The target is a DUF2622 domain-containing protein from Erwiniaceae.

Target sequence: MADFTVRVELHDATSQDYENLHQVMTSSGFQRSIISTEGIRYNLPEAEYDFSSESLGLESVLDKAIALVNSITNNRSIFITQSKGRMWVGLKKSA

Starting nanobody, numbered sequentially along the chain: EVQLVESGGGLVQAGGSLRLSCVASGIPVSSDAWAWYRQPPGNERDWVATIVGDRTGYADSVKGRFTVSRDNAKNTLYLQMNSLEPEDTATYYCWDVDLAIWGQGTLVTVSS

Structure prediction before any mutation:
Amino acid sequence: MADFTVRVELHDATSQDYENLHQVMTSSGFQRSIISTEGIRYNLPEAEYDFSSESLGLESVLDKAIALVNSITNNRSIFITQSKGRMWVGLKKSA
Amino acid sequence: EVQLVESGGGLVQAGGSLRLSCVASGIPVSSDAWAWYRQPPGNERDWVATIVGDRTGYADSVKGRFTVSRDNAKNTLYLQMNSLEPEDTATYYCWDVDLAIWGQGTLVTVSS
């Protein structure tokens, strides 16, 4: 199981553009939250996503993100990391 | 089994038009995100167009000339290519974004 952290910045975008981004990303398995080792779900920062796959590598996950983000706008930045671990402070618990 | 079969490629003169088809089997085209990519000879694959729900997006180099669409009744994804230029010469692939599955590709050659 590989875990990926994806950060997206939309340039010159409206809040509706970001809402649309969240919808297309989550519909394709990019989560806006992450689960702690204690099983508690926390919300990630704005336009940051968690993605897990048993079979896809870094390039394939980037290709997925590119295709989805580009359905909203081509004027954007996408940064992806294959994570060895995740830690945080100050994230809000999901419901 | 999910399979994607592209067709409609060929040799065309600059300024001409082609419509590429991608017939899906094993999944409905309505249920996933889809994209077209192209690979020019000797180069990497480049994103061309995406369709997700009713949204479409296009690379700047094809905007206004290419249109992506789907026909759910025929379970087929289309790429309409107009005003073709020699720089559009490439193997074109359809791609199920959600499953990360590629078709076999169809070659488009645009002669000047």
């Amino acid at each position: 199981m590989a875990d990926f952290t994806v950060r997206v910045e939309l340039h010159d975008a409206t809040s509706q553009d970001y809402e649309n981004l969240h919808q297309v990303m989550t519909s394709s398995g990019f989560q806006r939250s992450i689960i702690s080792t204690e099983g508690i779900r926390y919300n990630l920062p704005e336009a940051e996503y968690d993605f897990s796959s048993e079979s896809l590598g870094l390039e394939s996950v980037l290709d997925k993100a590119i295709a989805l983000v580009n359905s909203i706008t081509n004027n954007r930045s996408i940064f992806i990391t294959q994570s060895k671990g995740r830690m945080w402070v100050g994230l809000k618990k999901s419901a | 089994e999910v399979q994607l079969v592209e067709s409609g490629g060929g040799l065309v003169q600059a300024g001409g038009s082609l419509r590429l088809s991608c017939v899906a089997s094993g999944i409905p085209v309505s249920s996933d995100a889809w994209a077209w990519y192209r690979q020019p000879p000797g180069n990497e694959r480049d994103w061309v167009a995406t369709i997700v729900g009713d949204r479409t997006g296009y690379a700047d180099s094809v905007k206004g000339r290419f249109t992506v669409s789907r026909d759910n009744a025929k379970n087929t994804l289309y790429l309409q290519m107009n005003s073709l230029e020699p720089e559009d010469t490439a193997t074109y692939y359809c791609w199920d974004v959600d499953l990360a599955i590629w078709g076999q590709g169809t070659l488009v050659t645009v002669s000047s």

All structures and binding effects here are computational predictions, with no experimental measurements behind them.

The first mutant was Y58I, in the nanobody's CDR2, where the tyrosine's backbone hydrogen-bonded to target N74. The change was expected to help, and it became the running best. Isoleucine kept the same bond, which does not depend on the side chain, so the contacts leave the gain unexplained.

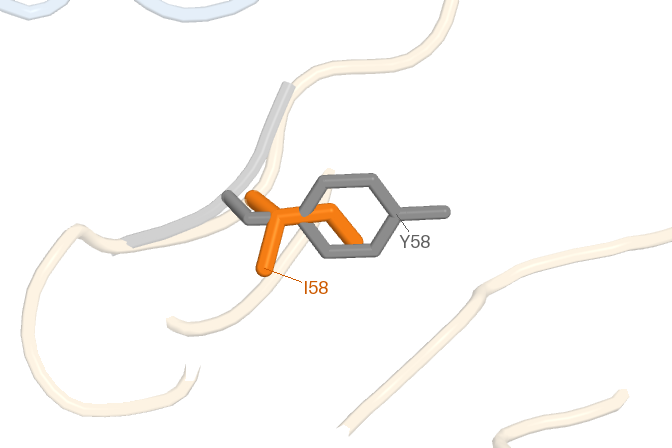
Y58I, with the old side chain in gray and the new one in orange; target residues, blue in these close-ups, are too distant to appear here. These views use one predicted model apiece and draw its polar contacts as dashes; the text counts only contacts that most of the models share.

A100D put a negative charge on a CDR3 alanine that rested against target L56. It was predicted to destabilize the complex. Aspartate still touched L56, but in the binder's framework Y37 lost its hydrogen bond to target D63, and W47 lost contact with target I66 and A67. The cost may have come from those losses elsewhere.

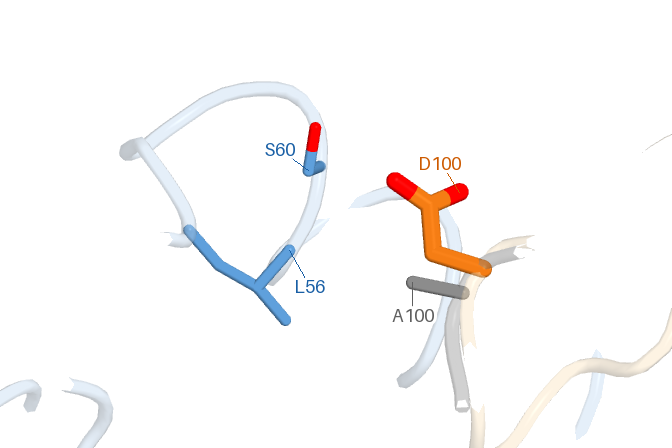
A100D beside target L56 and S60.

R55K swapped one positive side chain for another in CDR2, where arginine lay against target N20, S71 and I72. This was computed to be unfavorable. Lysine reached N20 and I72 but not S71, perhaps because its tip offers less surface than arginine's flat guanidinium group.

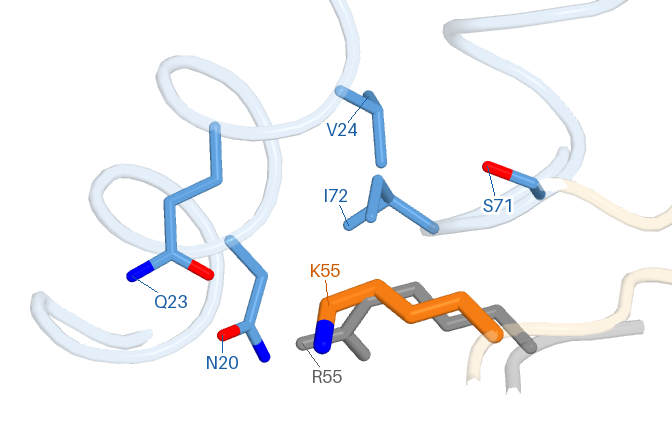
R55K with target N20, Q23, V24, S71 and I72.

A35K+T56L changed a CDR1 alanine that grazed target A67 and a CDR2 threonine that grazed target S71. The pair was predicted to be severely damaging, and no reliable binding arrangement emerged. Lysine may have been too long for the space beside A67, though the leucine could also have been responsible.

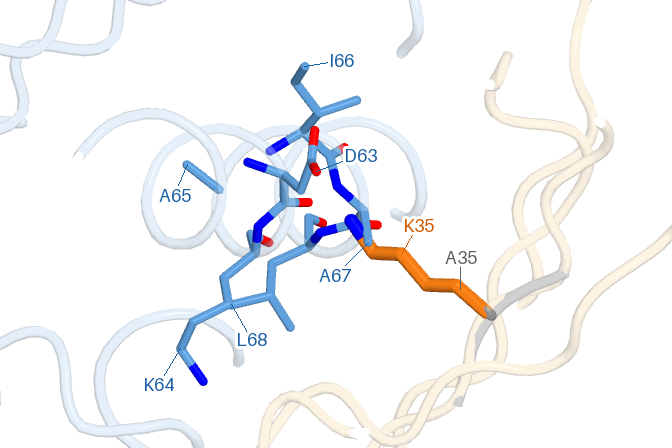
A35K laid onto the earlier design's pose, near target D63 through L68.

V97Y+A100M enlarged two CDR3 residues. V97 packed against target K64, A67 and L68 and hydrogen-bonded to K64 through its backbone, while A100 touched target L56. The mutant was expected to hurt badly, and it could not be placed on the target with confidence. A tyrosine ring might overfill the valine's site, but its effect was not separated from methionine's.

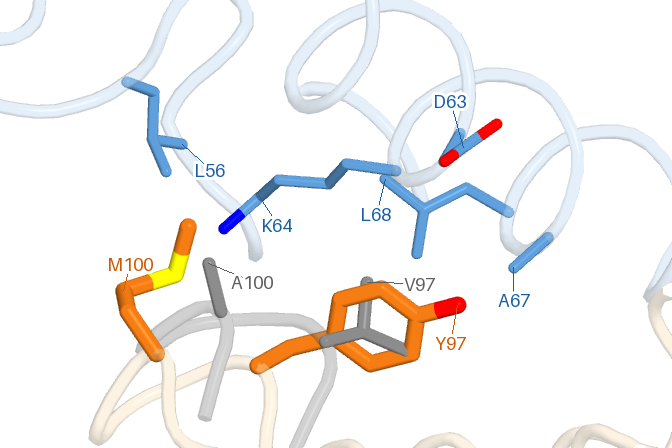
V97Y+A100M with target L56, D63, K64, A67 and L68.

A35Y+V97I altered two binder residues that both met target A67, the alanine lightly and the valine alongside its contacts with K64 and L68. It was computed to be highly unfavorable, leaving the binding geometry uncertain. Tyrosine was much the larger addition, which made crowding at position 35 a plausible cause.

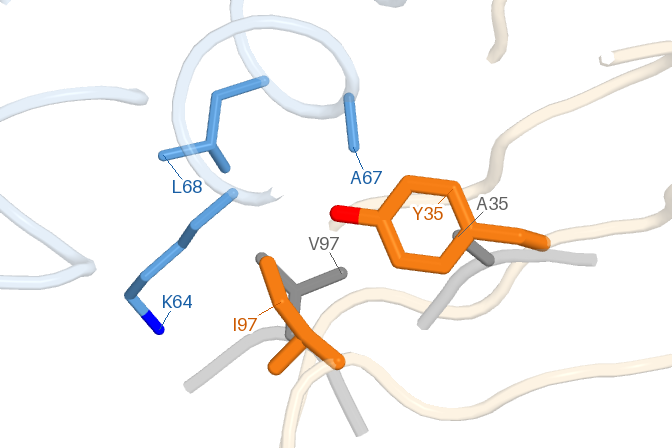
A35Y+V97I near target K64, A67 and L68.

In G57L+D98Y, the CDR2 glycine had brushed target N70 and S71. The CDR3 aspartate had packed against and hydrogen-bonded to target S28, with a further bond from its backbone to target K64. The mutant was predicted to destabilize the complex greatly, and no trustworthy model resulted. Leucine may have crowded a spot suited to glycine, or tyrosine may have disrupted the bond to S28.

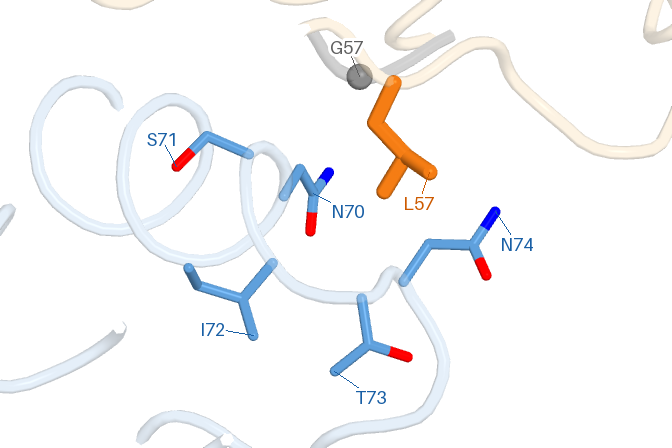
G57L beside target N70 through N74.

R55E+W95N reversed the charge of the arginine touching target N20, S71 and I72, and shrank a CDR3 tryptophan lying on target D63 and K64. Together they were expected to hurt substantially. Glutamate retained only I72, and asparagine made no lasting contact. Binder D98 gained a salt bridge to K64, apparently too little to offset the lost packing.

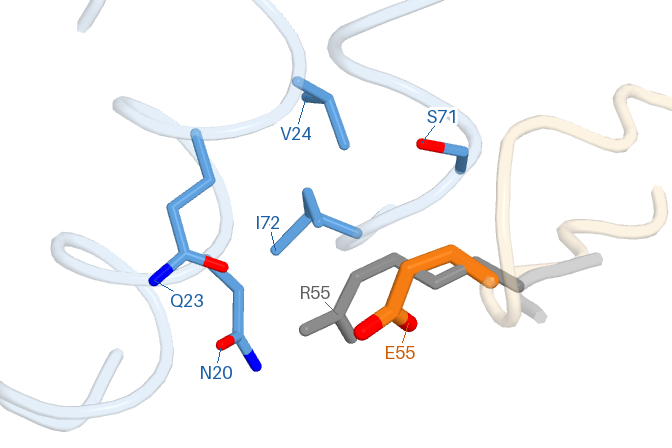
R55E with target N20, Q23, V24, S71 and I72.

A35T added a small branch to the alanine that skimmed target A67. It was predicted to be damaging. Threonine touched A67 just as lightly, and binder V52 picked up target S71, but the framework lost Y37's bond to target D63 and W47's contacts with target I66 and A67. Even modest bulk here may shift how the nanobody sits on the helix.

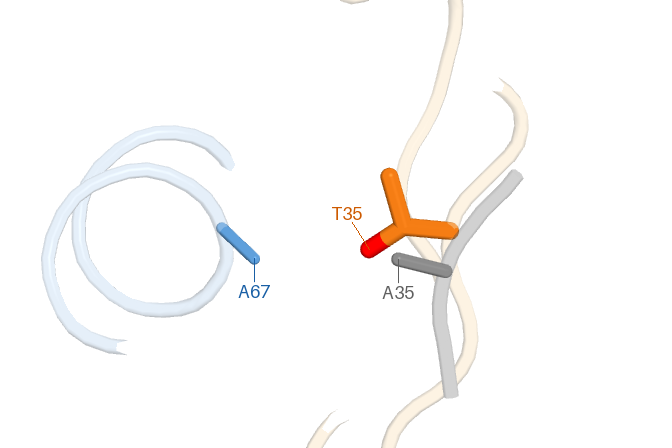
A35T next to target A67.

R55F+V97I replaced the arginine on target N20, S71 and I72, along with the valine on target K64, A67 and L68. The combination was predicted to stabilize the complex and became the running best, carrying Y58I with it. Phenylalanine gave up S71 but covered N20, Q23, V24 and I72, while isoleucine kept the valine's contacts. An aromatic ring spanning two target helices could explain the gain, though isoleucine's extra carbon may have contributed. Binder Y37 lost its bond to target D63 and W47 lost target I66, so such losses did not always mean a poorer prediction.

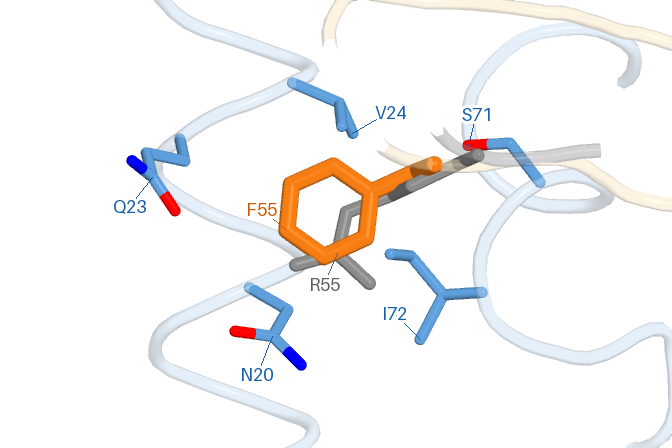
R55F among target N20, Q23, V24, S71 and I72.

V52L+D98S lengthened a CDR2 valine resting on target V24 and shortened the aspartate bonded to target S28 and K64. This was computed to be very unfavorable, with no dependable placement of the nanobody. Leucine may have fitted poorly, or serine may have fallen short of S28.

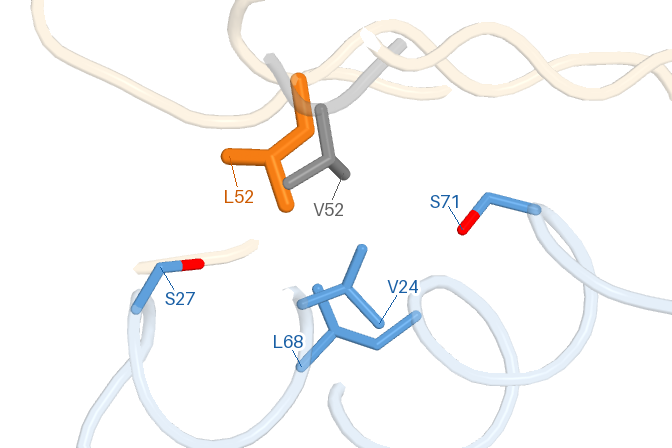
V52L near target V24, S27, L68 and S71.

T50N+G57D changed two CDR2 residues. T50 hydrogen-bonded to the backbone of target A67 and packed against A67 and S71, while G57 lightly met target N70 and S71. The pair was expected to hurt severely, and the modelled complex was unreliable. Asparagine may not reproduce threonine's compact fit, and aspartate may have forced a charge into a tight space.

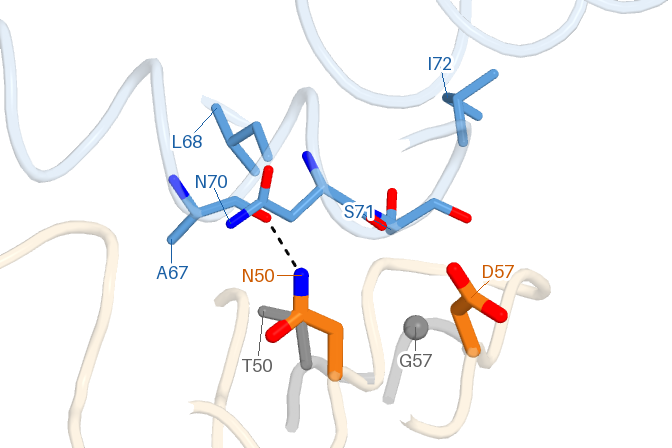
T50N+G57D with target A67, L68, N70, S71 and I72.

L99M changed a CDR3 leucine that only glanced off target K64. It was predicted to be tolerated, with little change either way, and was not carried forward. Methionine made no consistent contact, suggesting that this side chain contributes little to the interface.

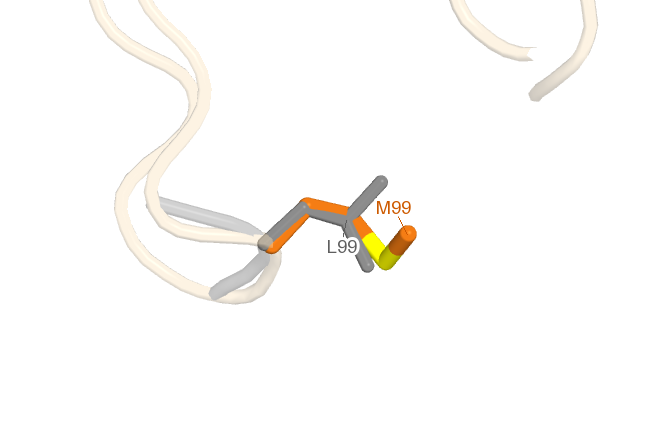
L99M, with no target residue close enough to be drawn.

G57R+D98S gave a long side chain to the glycine near target N70 and S71, and trimmed the aspartate bonded to target S28 and K64. It was predicted to be strongly destabilizing. Arginine hydrogen-bonded to the backbone of N70 and lay along target S71, I72 and T73. However, binder F55 lost I72, and serine kept only the backbone bond to K64. The added contacts seemingly did not make up for those lost.

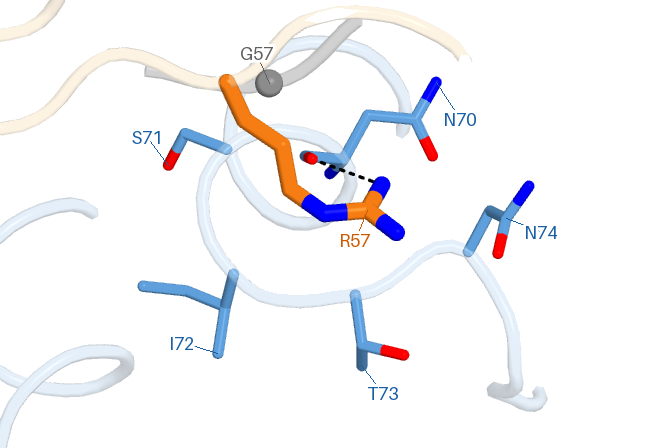
G57R alongside target N70 through N74.

I97Q put a polar amide in place of the isoleucine on target K64, A67 and L68. This single mutation was computed to be deeply unfavorable, and no convincing complex formed in the model. A patch built from alanine, leucine and lysine's carbon chain probably needs a nonpolar partner.

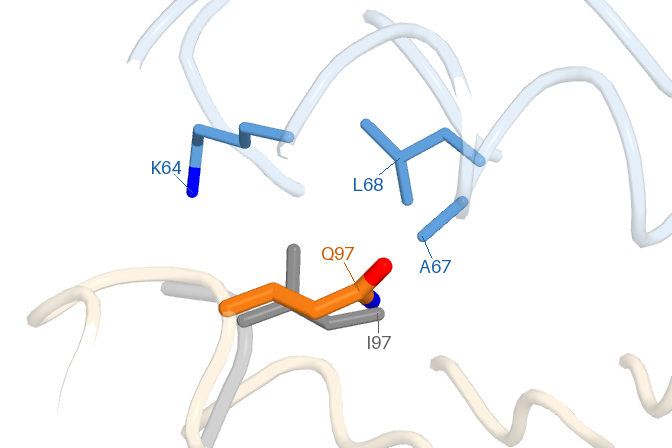
I97Q facing target K64, A67 and L68.

G57R+D98E again replaced the glycine beside target N70 and S71, this time lengthening the aspartate that held target S28 and K64. The predicted damage was large. Arginine made the same contacts as before, and glutamate kept the backbone bond to K64 but lost S28. Preserving the charge was not enough to preserve that contact, although the arginine may also have been costly.

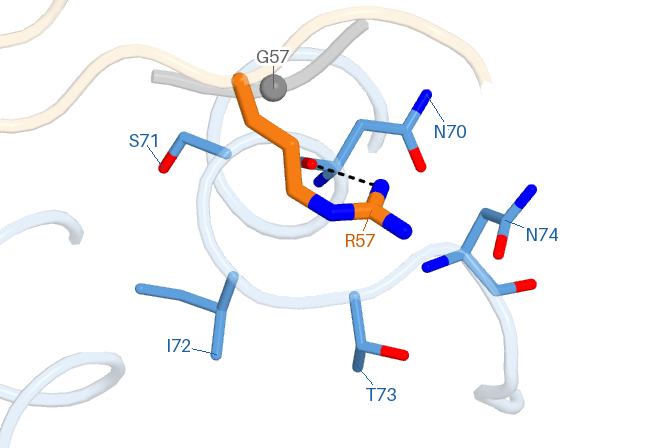
G57R with target N70, S71, I72, T73 and N74.

T50I+F55H removed the threonine hydroxyl near target A67 and S71 and put a smaller, polar ring where phenylalanine covered target N20, Q23, V24 and I72. It was expected to hurt considerably. Isoleucine touched A67, L68 and S71 but lacked the bond to A67's backbone. Histidine bonded to S71 and touched V24, abandoning N20, Q23 and I72. Binder I97 also lost A67, and D98 traded its backbone bond to target K64 for a salt bridge. The new polar interactions appeared to be poor compensation.

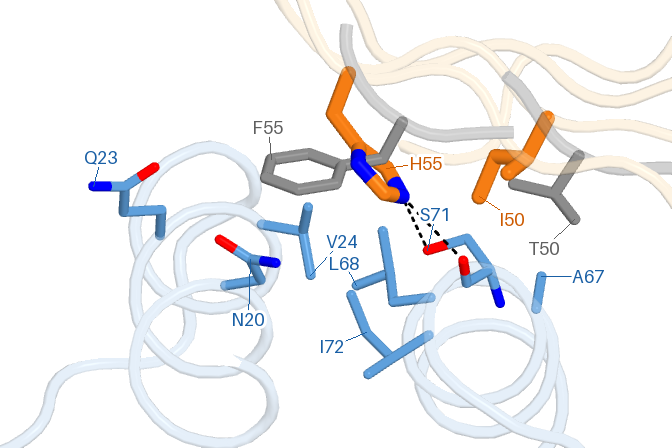
T50I+F55H with target N20, Q23, V24, A67, L68, S71 and I72.

W34L+A100D changed a CDR1 tryptophan with no persistent target contact and the alanine that by now only grazed target L56. The mutant was predicted to be advantageous and became the running best. Leucine likewise made no steady contact, while aspartate packed against L56 and target K64, and binder D98 lost its backbone bond to K64. The nearby positive lysine may suit aspartate. Yet A100D alone had been computed to be unfavorable earlier, so the gain may depend on W34L or on the intervening R55F+V97I.

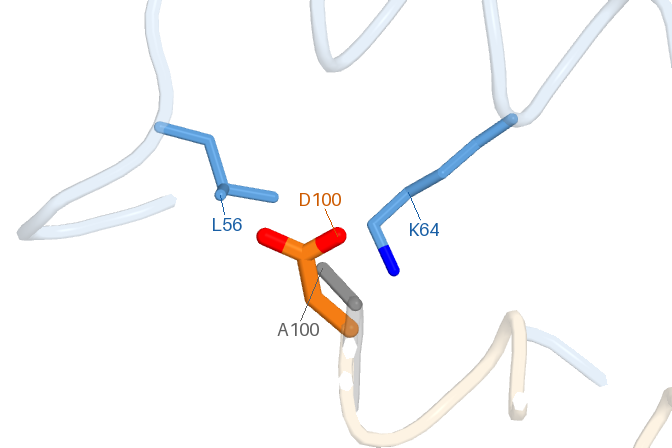
A100D beside target L56 and K64.

V52Y+D98I replaced the valine on target V24 and the aspartate hydrogen-bonded to target S28. It was computed to be markedly unfavorable. Tyrosine kept V24 and added target S27, while isoleucine touched S28 without bonding to it. Either the missing hydrogen bond or the ring's bulk could account for the result.

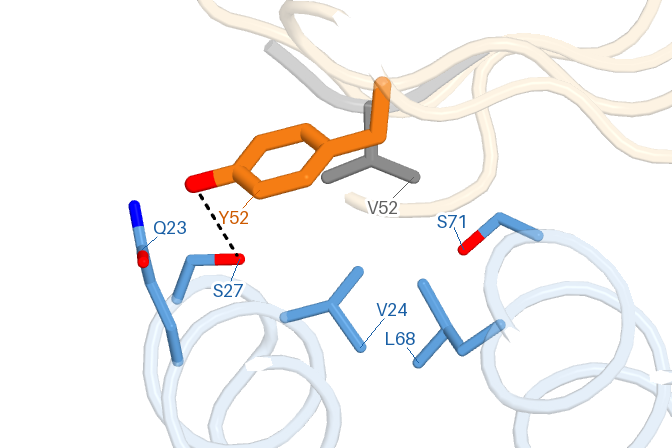
V52Y near target Q23, V24, S27, L68 and S71.

The best design overall carried W34L+R55F+Y58I+V97I+A100D. It was predicted to bind far better than the starting nanobody, with a confidently modelled interface.

Final sequence: EVQLVESGGGLVQAGGSLRLSCVASGIPVSSDALAWYRQPPGNERDWVATIVGDFTGIADSVKGRFTVSRDNAKNTLYLQMNSLEPEDTATYYCWDIDLDIWGQGTLVTVSS

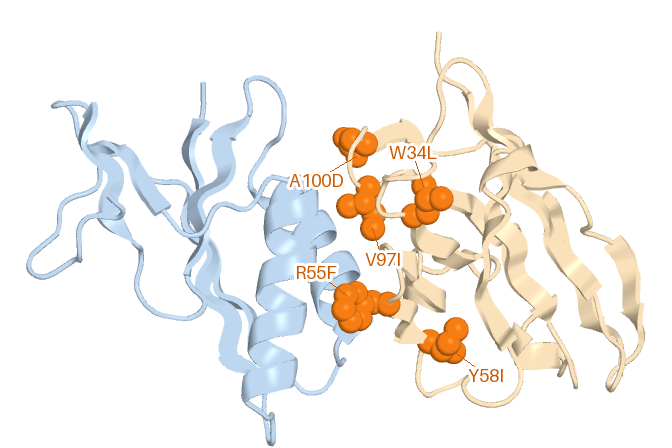
The final complex, with the target in pale blue, the binder in pale orange and the side chains that differ from the start as orange spheres.

For this target, the predictions favor nonpolar packing across its helices, supported by a few well-placed hydrogen bonds. On the binder, that means a compact, branched hydrophobe at 97 against target K64, A67 and L68, and phenylalanine at 55 across target N20, Q23, V24 and I72. Binder V52 covers target V24, and W95 covers target D63 and K64. Short polar side chains supply the bonds, from binder T50 to the backbone of target A67 and from binder D98 to target S28. In the framework, W47 meets target N70 and D60 bonds to target N74. Isoleucine is preferred to tyrosine at 58, and aspartate at 100 was favored only in the later design, alongside L34.

The predictions argue against enlarging binder A35, putting glutamine at 97 or lysine at 55. Every mutant that altered binder T50, V52, G57, W95 or D98 also fared much worse, though each carried a second mutation, so the case for keeping any one of them is less certain. New contacts and salt bridges were no guarantee of a predicted gain when existing ones were lost along the way.